Student: The target is an Hpt domain-containing protein from Pelagibacterium.

Target sequence: MASVSSLPVTEPGRPQSTVRPIDLVHLARQTLGDDALKIEVLRLFNQQIVLYFDRVRAAVDPHEISMGLHTLKGAAQGVGAFVLAETVRAAERDYTATQRLDEETLDDIAMAVNEVEAYVSALIETADAAEAMRQ

Starting minibinder: SSEREAFLRYLESEEFRERVQQSQNRVSSVRRRVRGANSAAAPRIIRLLAILAEQVPEFFDEAQRRRRQ

A model of the two together, with the target as the first chain:
Amino acid sequence: MASVSSLPVTEPGRPQSTVRPIDLVHLARQTLGDDALKIEVLRLFNQQIVLYFDRVRAAVDPHEISMGLHTLKGAAQGVGAFVLAETVRAAERDYTATQRLDEETLDDIAMAVNEVEAYVSALIETADAAEAMRQ
Amino acid sequence: SSEREAFLRYLESEEFRERVQQSQNRVSSVRRRVRGANSAAAPRIIRLLAILAEQVPEFFDEAQRRRRQ
């Protein structure tokens, strides 16, 4: 039982606007402009992305780490989570060069994954609420 | 490590089994919907989602091997 009071840090971001965790135009194209399909894709993505990152964190075999990073990157690119994809790509590049996946790199990926997961969860909740209103 | 052990125990849980079933059902549902739409872009996203779902059975097989010890 951990009562973690993790208040969102309201520190100023970069001067320019922050990119959304999911590029919704990209996702709409991939899901054929079908909102129901989009939501189903997001549900599946959210179910799997955290599991696959946990696999990378648990792995000790270099091949498993490398394939896990590659899979995370590909999944993120597919749904339009381009910030997450670039974070993973940087980690993949560093791992190839050093054969180490240090704690700072894992924390960067974890933060990006959590941001995407929260964003996707909010999209799903909004869609579910809208559907319930029409019933 | 302790993270690895916790992850492998999770793979033995009912929660994980339900997640596997949900994922497979959702992939099937997505495939059917995309097939009805008949779009050239659809195979890319369906293959990506199938790849995500395929890795879950591999974890399940690993957990089963460890449980039999």
């Amino acid at each position: 039982m951990a009562s973690v009071s993790s208040l969102p840090v309201t520190e100023p971001g970069r001067p320019q606007s922050t990119v959304r965790p999911i590029d919704l135009v990209h996702l709409a194209r991939q899901t054929l402009g079908d909102d129901a399909l989009k939501i189903e894709v997001l549900r599946l993505f959210n179910q799997q992305i955290v599991l696959y990152f946990d696999r990378v964190r648990a792995a000790v075999d270099p091949h498993e780490i490398s394939m896990g990073l590659h899979t995370l990157k590909g999944a993120a690119q597919g749904v339009g989570a381009f910030v997450l994809a670039e974070t993973v790509r940087a980690a993949e590049r560093d791992y190839t060069a050093t054969q180490r996946l240090d704690e700072e790199t894992l924390d960067d990926i974890a933060m990006a994954v959590n941001e995407v997961e929260a964003y996707v969860s909010a999209l799903i909740e909004t869609a579910d609420a809208a559907e319930a209103m029409r019933q | 490590s302790s993270e690895r052990e916790a992850f492998l125990r999770y793979l033995e849980s009912e929660e994980f089994r339900e997640r596997v079933q949900q994922s497979q059902n959702r992939v099937s549902s997505v495939r059917r919907r995309v097939r009805g739409a008949n779009s050239a872009a659809a195979p890319r996203i369906i293959r990506l989602l199938a790849i995500l779902a395929e890795q879950v059975p591999e974890f399940f097989d690993e957990a089963q091997r460890r449980r039999r010890q």

Tutor: All structures and binding outcomes here come from computed models of the complex, not from measurements.

Student: Is the interaction with the target likely to be reinforced by Q22M/R26D/R33G?

Tutor: No, likely undermined. On the binder's second helix, Gln22 hydrogen-bonds to target Gln47, while Arg26 and Arg33 form salt bridges with target Glu40 and Asp34. The replacements cannot reproduce those bonds, and Asp26 might repel Glu40. The variant has no reliable placement, so the individual effects are unclear.

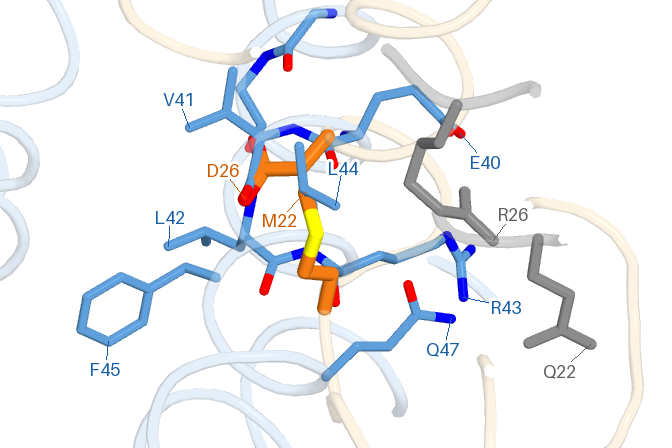
R26D and Q22M overlaid on the parent pose near target Glu40, Arg43 and Gln47, with old side chains gray, new ones orange and target residues blue. Here and below, any dashes link polar atoms that lie close in one sampled model; a bond that most other predictions lack is treated as absent in the text.

Student: What impact does V30F/I45H/F59W have on binding strength?

Tutor: Predicted binding strength decreases. Binder Val30 rests on target Leu37, Ile45 grazes Gln30, and Phe59 lies against Leu51, Tyr52 and Arg55. Larger rings may crowd these sites, but the modelled pose is too uncertain to tell.

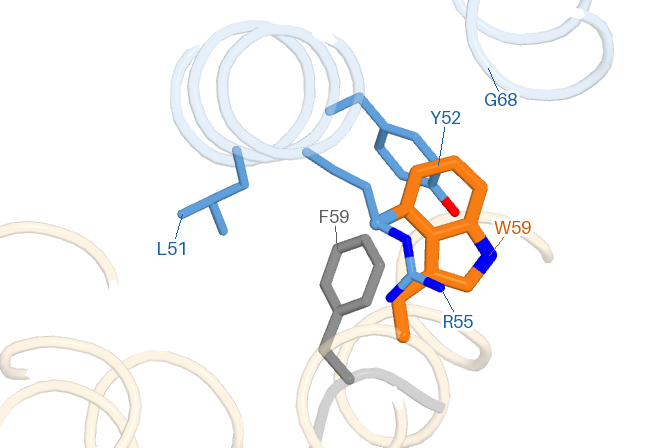
F59W beside target Leu51, Tyr52 and Arg55.

Student: Can you tell me whether L49Y improves or worsens binding?

Tutor: It is predicted to worsen it. Leu49, on the binder's third helix, only brushes target Leu44, and the tyrosine variant finds no dependable pose. So faint a contact doesn't explain the loss.

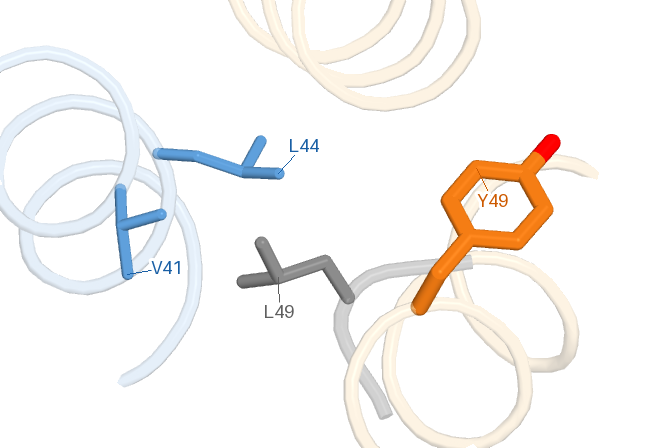
L49Y overlaid on the parent pose near target Val41 and Leu44.

Student: Is it true that R19L/S23Y/V30N would leave binding unaffected?

Tutor: No, predicted binding drops. Binder Arg19 hydrogen-bonds to the backbone of target Gln47, Ser23 bonds to Gln48, and Val30 covers Leu37. Losing a hydrogen-bond donor, adding bulk or making a greasy contact polar could each hurt, though the variant's placement is uncertain. The starting design remains the parent sequence.

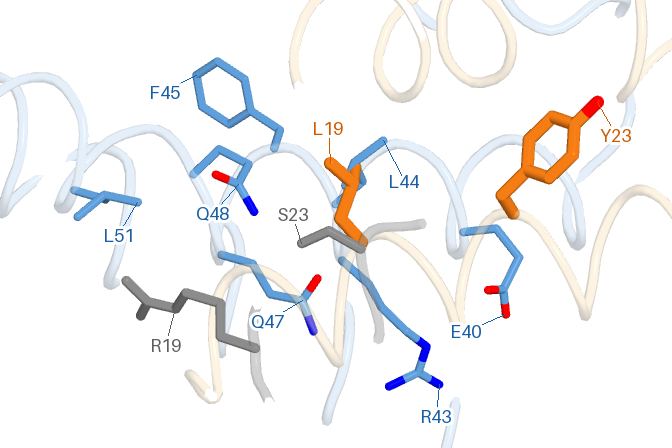
S23Y and R19L overlaid on the parent pose near target Leu44, Gln47 and Gln48.

Student: Is S23T likely to reinforce the interaction?

Tutor: Yes, likely reinforced. Binder Ser23 hydrogen-bonds to target Gln48, whereas Thr23 bonds to Gln47 and leans on Leu44. Threonine keeps the hydroxyl and adds a methyl, which probably suits this border between polar and hydrophobic surface. Binder Arg4 also gains contact with target Val60. S23T joins the parent sequence.

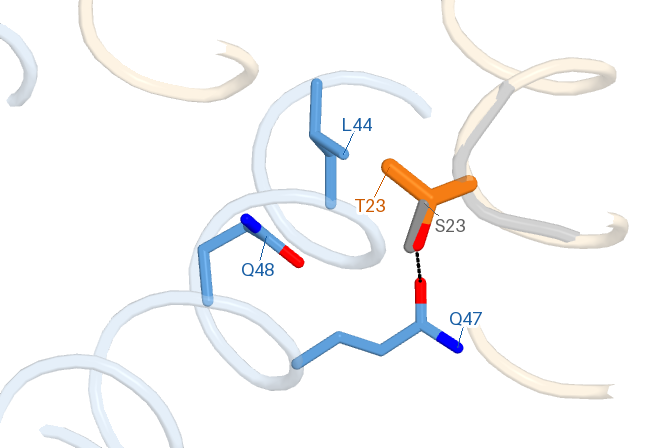
S23T among target Leu44, Gln47 and Gln48.

Student: Identify the impact of R19H/V30I/V56T on binding strength.

Tutor: Predicted binding strength increases. Binder His19 stays against target Gln47, trading arginine's backbone hydrogen bond for one to Gln48. Ile30 extends valine's contact with Leu37 to Glu40 and Val41. Thr56 hydrogen-bonds to Gln48, which Val56 hardly reaches. Each is a plausible contributor, but this round cannot separate them. All three enter the parent sequence.

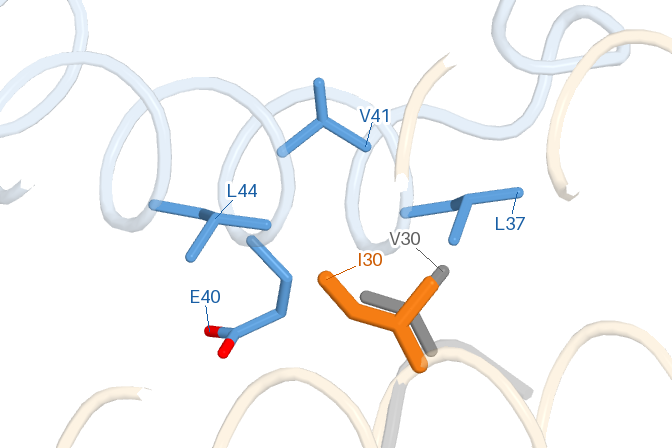
V30I against target Leu37, Glu40 and Val41.

Student: Does V27W improve or worsen binding?

Tutor: It worsens it greatly in the model. Binder Val27 sits against target Leu44, while tryptophan scarcely meets it, and binder Ile51 loses contact with target Ala75. The large ring probably cannot fit where the compact valine does.

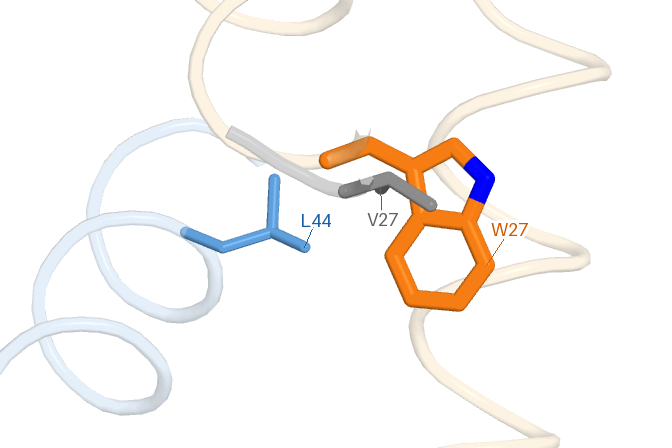
V27W next to target Leu44.

Student: Would L48V leave binding unaffected?

Tutor: No, predicted binding drops sharply. Leu48, on the binder's third helix, reaches target Val41 and Gly78; valine meets Ala75 instead. Contacts shift elsewhere too: binder Pro43 gains target Gln30 and Leu32, while Ile45 loses Thr31 and Arg4 loses Val60. Leucine's length seems necessary to fill the space over the glycine.

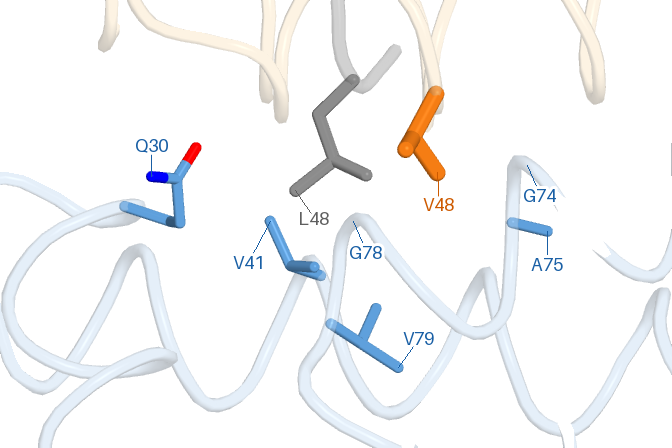
L48V near target Val41, Ala75 and Gly78.

Student: Is the interaction likely to be reinforced by R4Y?

Tutor: No, likely undermined. Arg4, on the binder's first helix, forms a salt bridge with target Glu64, hydrogen-bonds to the Ala58 backbone and touches Val60. Tyrosine keeps only the Val60 contact, suggesting that packing cannot replace arginine's polar bonds.

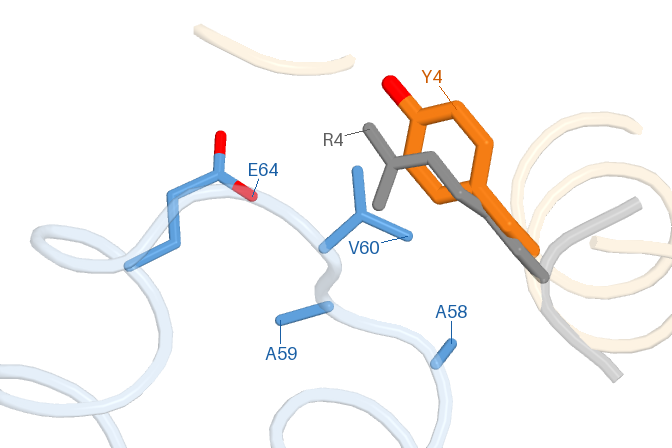
R4Y near target Ala58, Val60 and Glu64.

Student: How does R26Q affect binding strength?

Tutor: Predicted binding strength decreases. Binder Arg26 pairs with target Glu40, hydrogen-bonds to Gln47 and lies along Arg43 and Leu44, despite sharing Arg43's charge. Glutamine loses those bonds and only skims the surface, and binder Gln55 loses its packing against target Thr71. The shorter polar side chain apparently offers little in return.

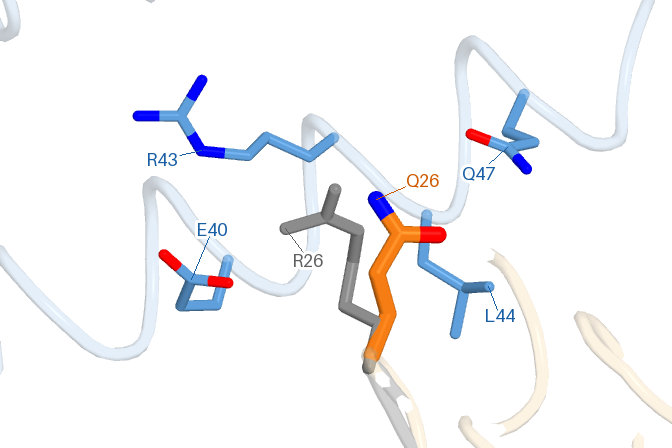
R26Q near target Glu40, Arg43, Leu44 and Gln47.

Student: Can you tell me whether E3D improves or worsens binding?

Tutor: Neither; the prediction looks neutral. Binder Glu3 rests against target Arg57, and aspartate forms a salt bridge with it. Both acids complement that charge, so the swap may matter little. The parent sequence keeps Glu3.

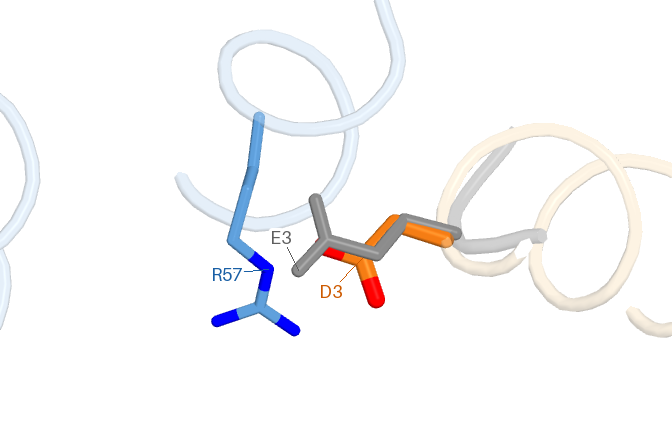
E3D beside target Arg57.

Student: Is it true that F16M would leave binding unaffected?

Tutor: No, predicted binding drops. Both side chains at binder position 16 touch target Leu51, so the contacts alone don't explain it. A rigid ring may cover the leucine better than flexible methionine.

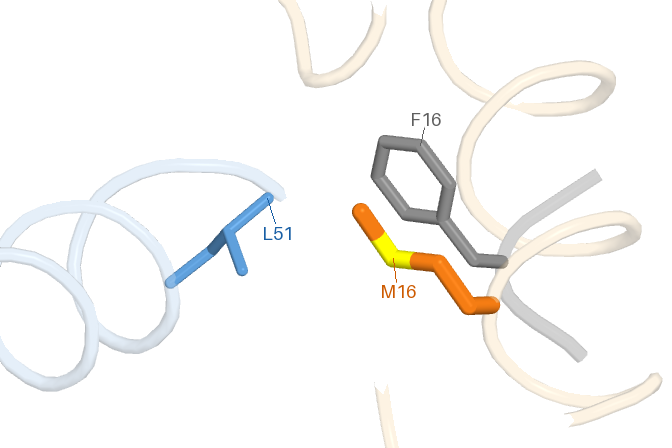
F16M against target Leu51.

Student: Is F7R likely to reinforce the interaction?

Tutor: No, likely undermined, and severely. Phe7, on the binder's first helix, spreads over target Leu51, Asp54, Arg55 and Ala58. Arginine gains a salt bridge to Asp54 but abandons the others and brings its charge close to target Arg57. Broad packing seems worth much more here than an ion pair.

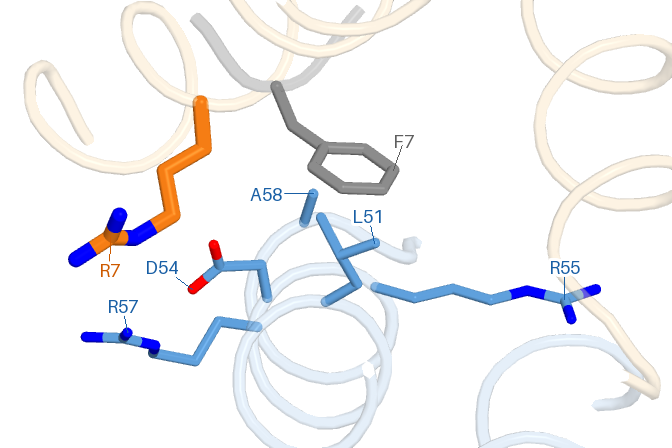
F7R among target Leu51, Asp54, Arg55, Arg57 and Ala58.

Student: Identify the impact of A42G/I45F/L52H on binding strength.

Tutor: Predicted binding strength decreases steeply, and the binder shifts position. Gly42 loses alanine's faint touch on target Leu32. Phe45 leaves isoleucine's partners, target Thr31 and Leu37, for Gln30, Val41, Gly78 and Val79. Binder Leu52 nestles against target Leu44, Phe45 and Ala75, with backbone hydrogen bonds to Gln48 and Tyr52, whereas histidine merely grazes Tyr52 and Thr71. Vacating that hydrophobic patch is a plausible cause, but no mutation is isolated.

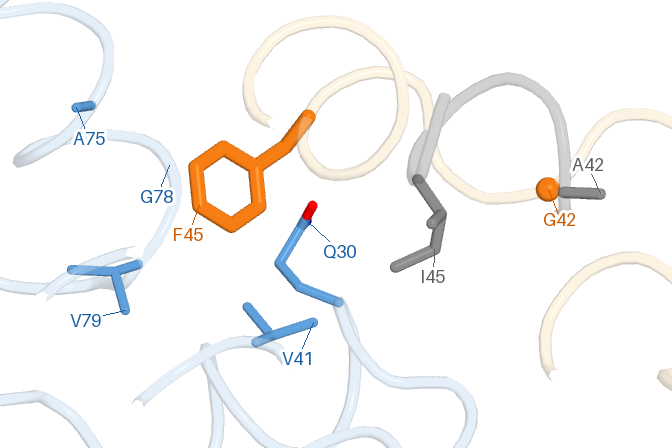
I45F and A42G near target Gln30, Val41, Gly78 and Val79, with the old binder overlaid on the new pose.

Student: Does R26L improve or worsen binding?

Tutor: Neither; it looks neutral in the model. Leucine gives up the bonds to target Glu40 and Gln47 but keeps the packing on Arg43 and Leu44, while binder Ser29 picks up a hydrogen bond to Glu40. Set beside R26Q, this suggests the salt bridge is dispensable if that surface stays covered. The parent sequence retains Arg26.

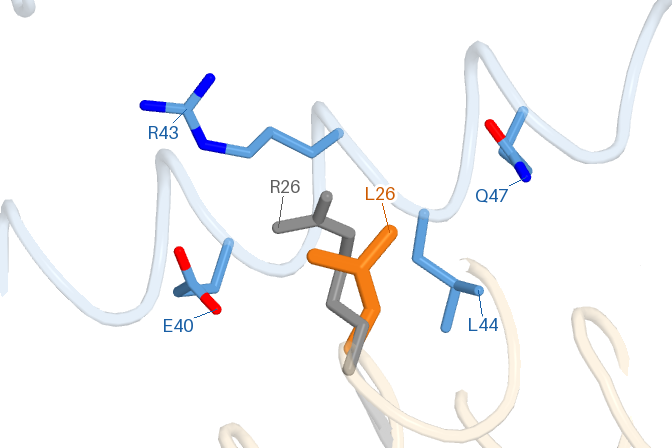
R26L near target Glu40, Arg43, Leu44 and Gln47.

Student: Would T23P leave binding unaffected?

Tutor: No, predicted binding drops heavily. Binder Thr23 hydrogen-bonds to target Gln48 in the current parent sequence, and the proline variant has no trustworthy pose. Proline lacks the hydroxyl and may also kink the second helix.

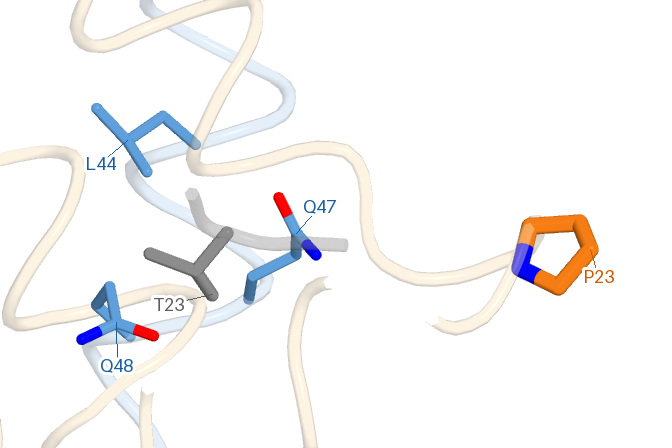
T23P overlaid on the parent pose near target Leu44, Gln47 and Gln48.

Student: Is the interaction likely to be reinforced by H19Y?

Tutor: No, likely left as is. Like histidine, binder Tyr19 touches target Gln47 and hydrogen-bonds to Gln48. It adds a bond to the Gln47 backbone and contact with Leu51, while binder Thr23 switches its bond from Gln48 to Gln47. The extra contacts bring no evident gain, and His19 stays.

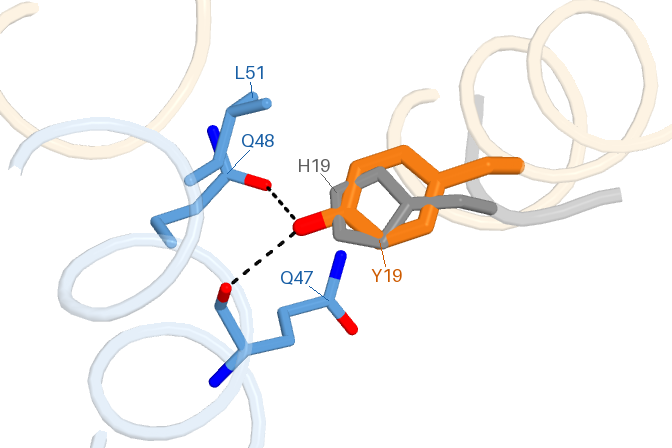
H19Y beside target Gln47, Gln48 and Leu51.

Student: What is the impact of F59L on binding strength?

Tutor: Predicted binding strength increases. On the binder's third helix, Leu59 keeps phenylalanine's contacts with target Leu51 and Arg55 but leaves Tyr52, as does a backbone hydrogen bond from binder Ile51. Those losses don't explain a gain; perhaps the smaller side chain fits more comfortably. F59L joins the parent sequence.

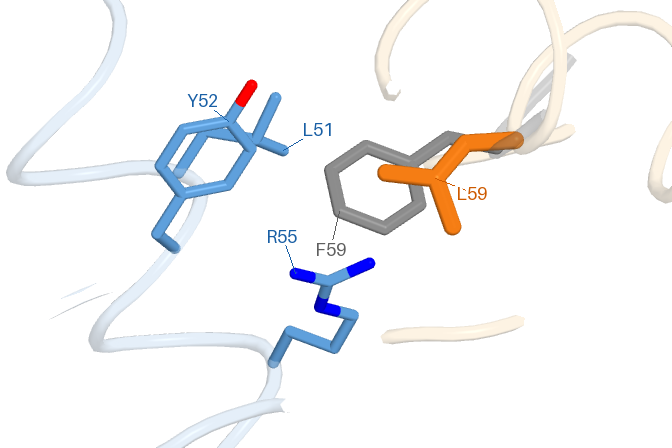
F59L near target Leu51, Tyr52 and Arg55.

Student: Can you tell me whether R4N improves or worsens binding?

Tutor: It is predicted to worsen it. Binder Asn4 preserves the hydrogen bond to the target's Ala58 backbone but loses Val60 and the Glu64 salt bridge. Tyrosine also lacks that bridge, so arginine's reach and charge probably both matter.

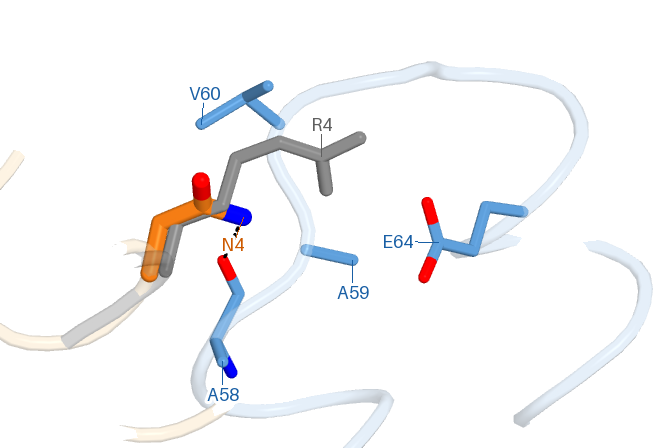
R4N near target Ala58, Val60 and Glu64.

Student: Which design comes out best overall?

Tutor: The one carrying R19H/S23T/V30I/V56T/F59L. Its modelled interface is confident, and its predicted binding is far better than the starting design's.

Final sequence: SSEREAFLRYLESEEFREHVQQTQNRVSSIRRRVRGANSAAAPRIIRLLAILAEQTPELFDEAQRRRRQ

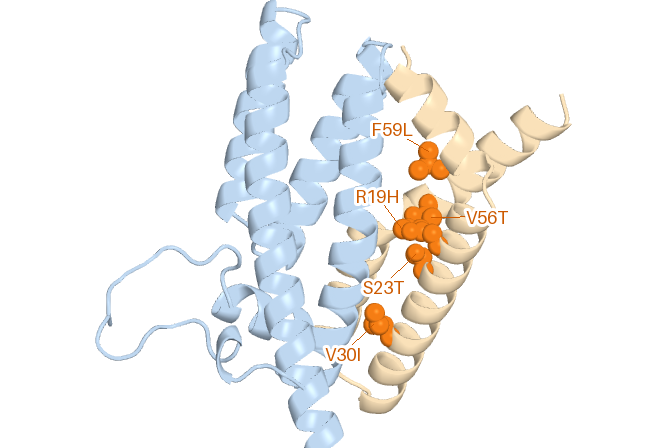
The final complex, with the target pale blue, the binder pale orange and side chains that differ from the start shown as orange spheres.

Student: So what does this target want from a binder?

Tutor: The predictions favor well-fitted hydrophobic side chains along the target's helices. Binder Phe7, Phe16 and Leu59 gather around target Leu51, with rings preferred at 7 and 16 and leucine at 59. Target Leu44 suits compact Val27, and the surface at Gly78 suits the longer Leu48. Binder Ile30 over target Leu37 and Leu52 against target Phe45 and Ala75 extend this packing, though their mutations come only in combinations.

For polar contacts, the models favor binder Arg4 reaching target Glu64, and hydrogen-bonding side chains around target Gln47 and Gln48: threonine at 23, histidine or tyrosine at 19, and possibly threonine at 56. Binder position 26 accepts arginine or leucine, both covering target Arg43 and Leu44, and position 3 accepts either acid.

The predictions argue most strongly against arginine at binder position 7, proline at 23, tryptophan at 27, valine at 48 and the A42G/I45F/L52H combination. They also disfavor glutamine at 26, methionine at 16, tyrosine at 49, and tyrosine or asparagine in place of Arg4.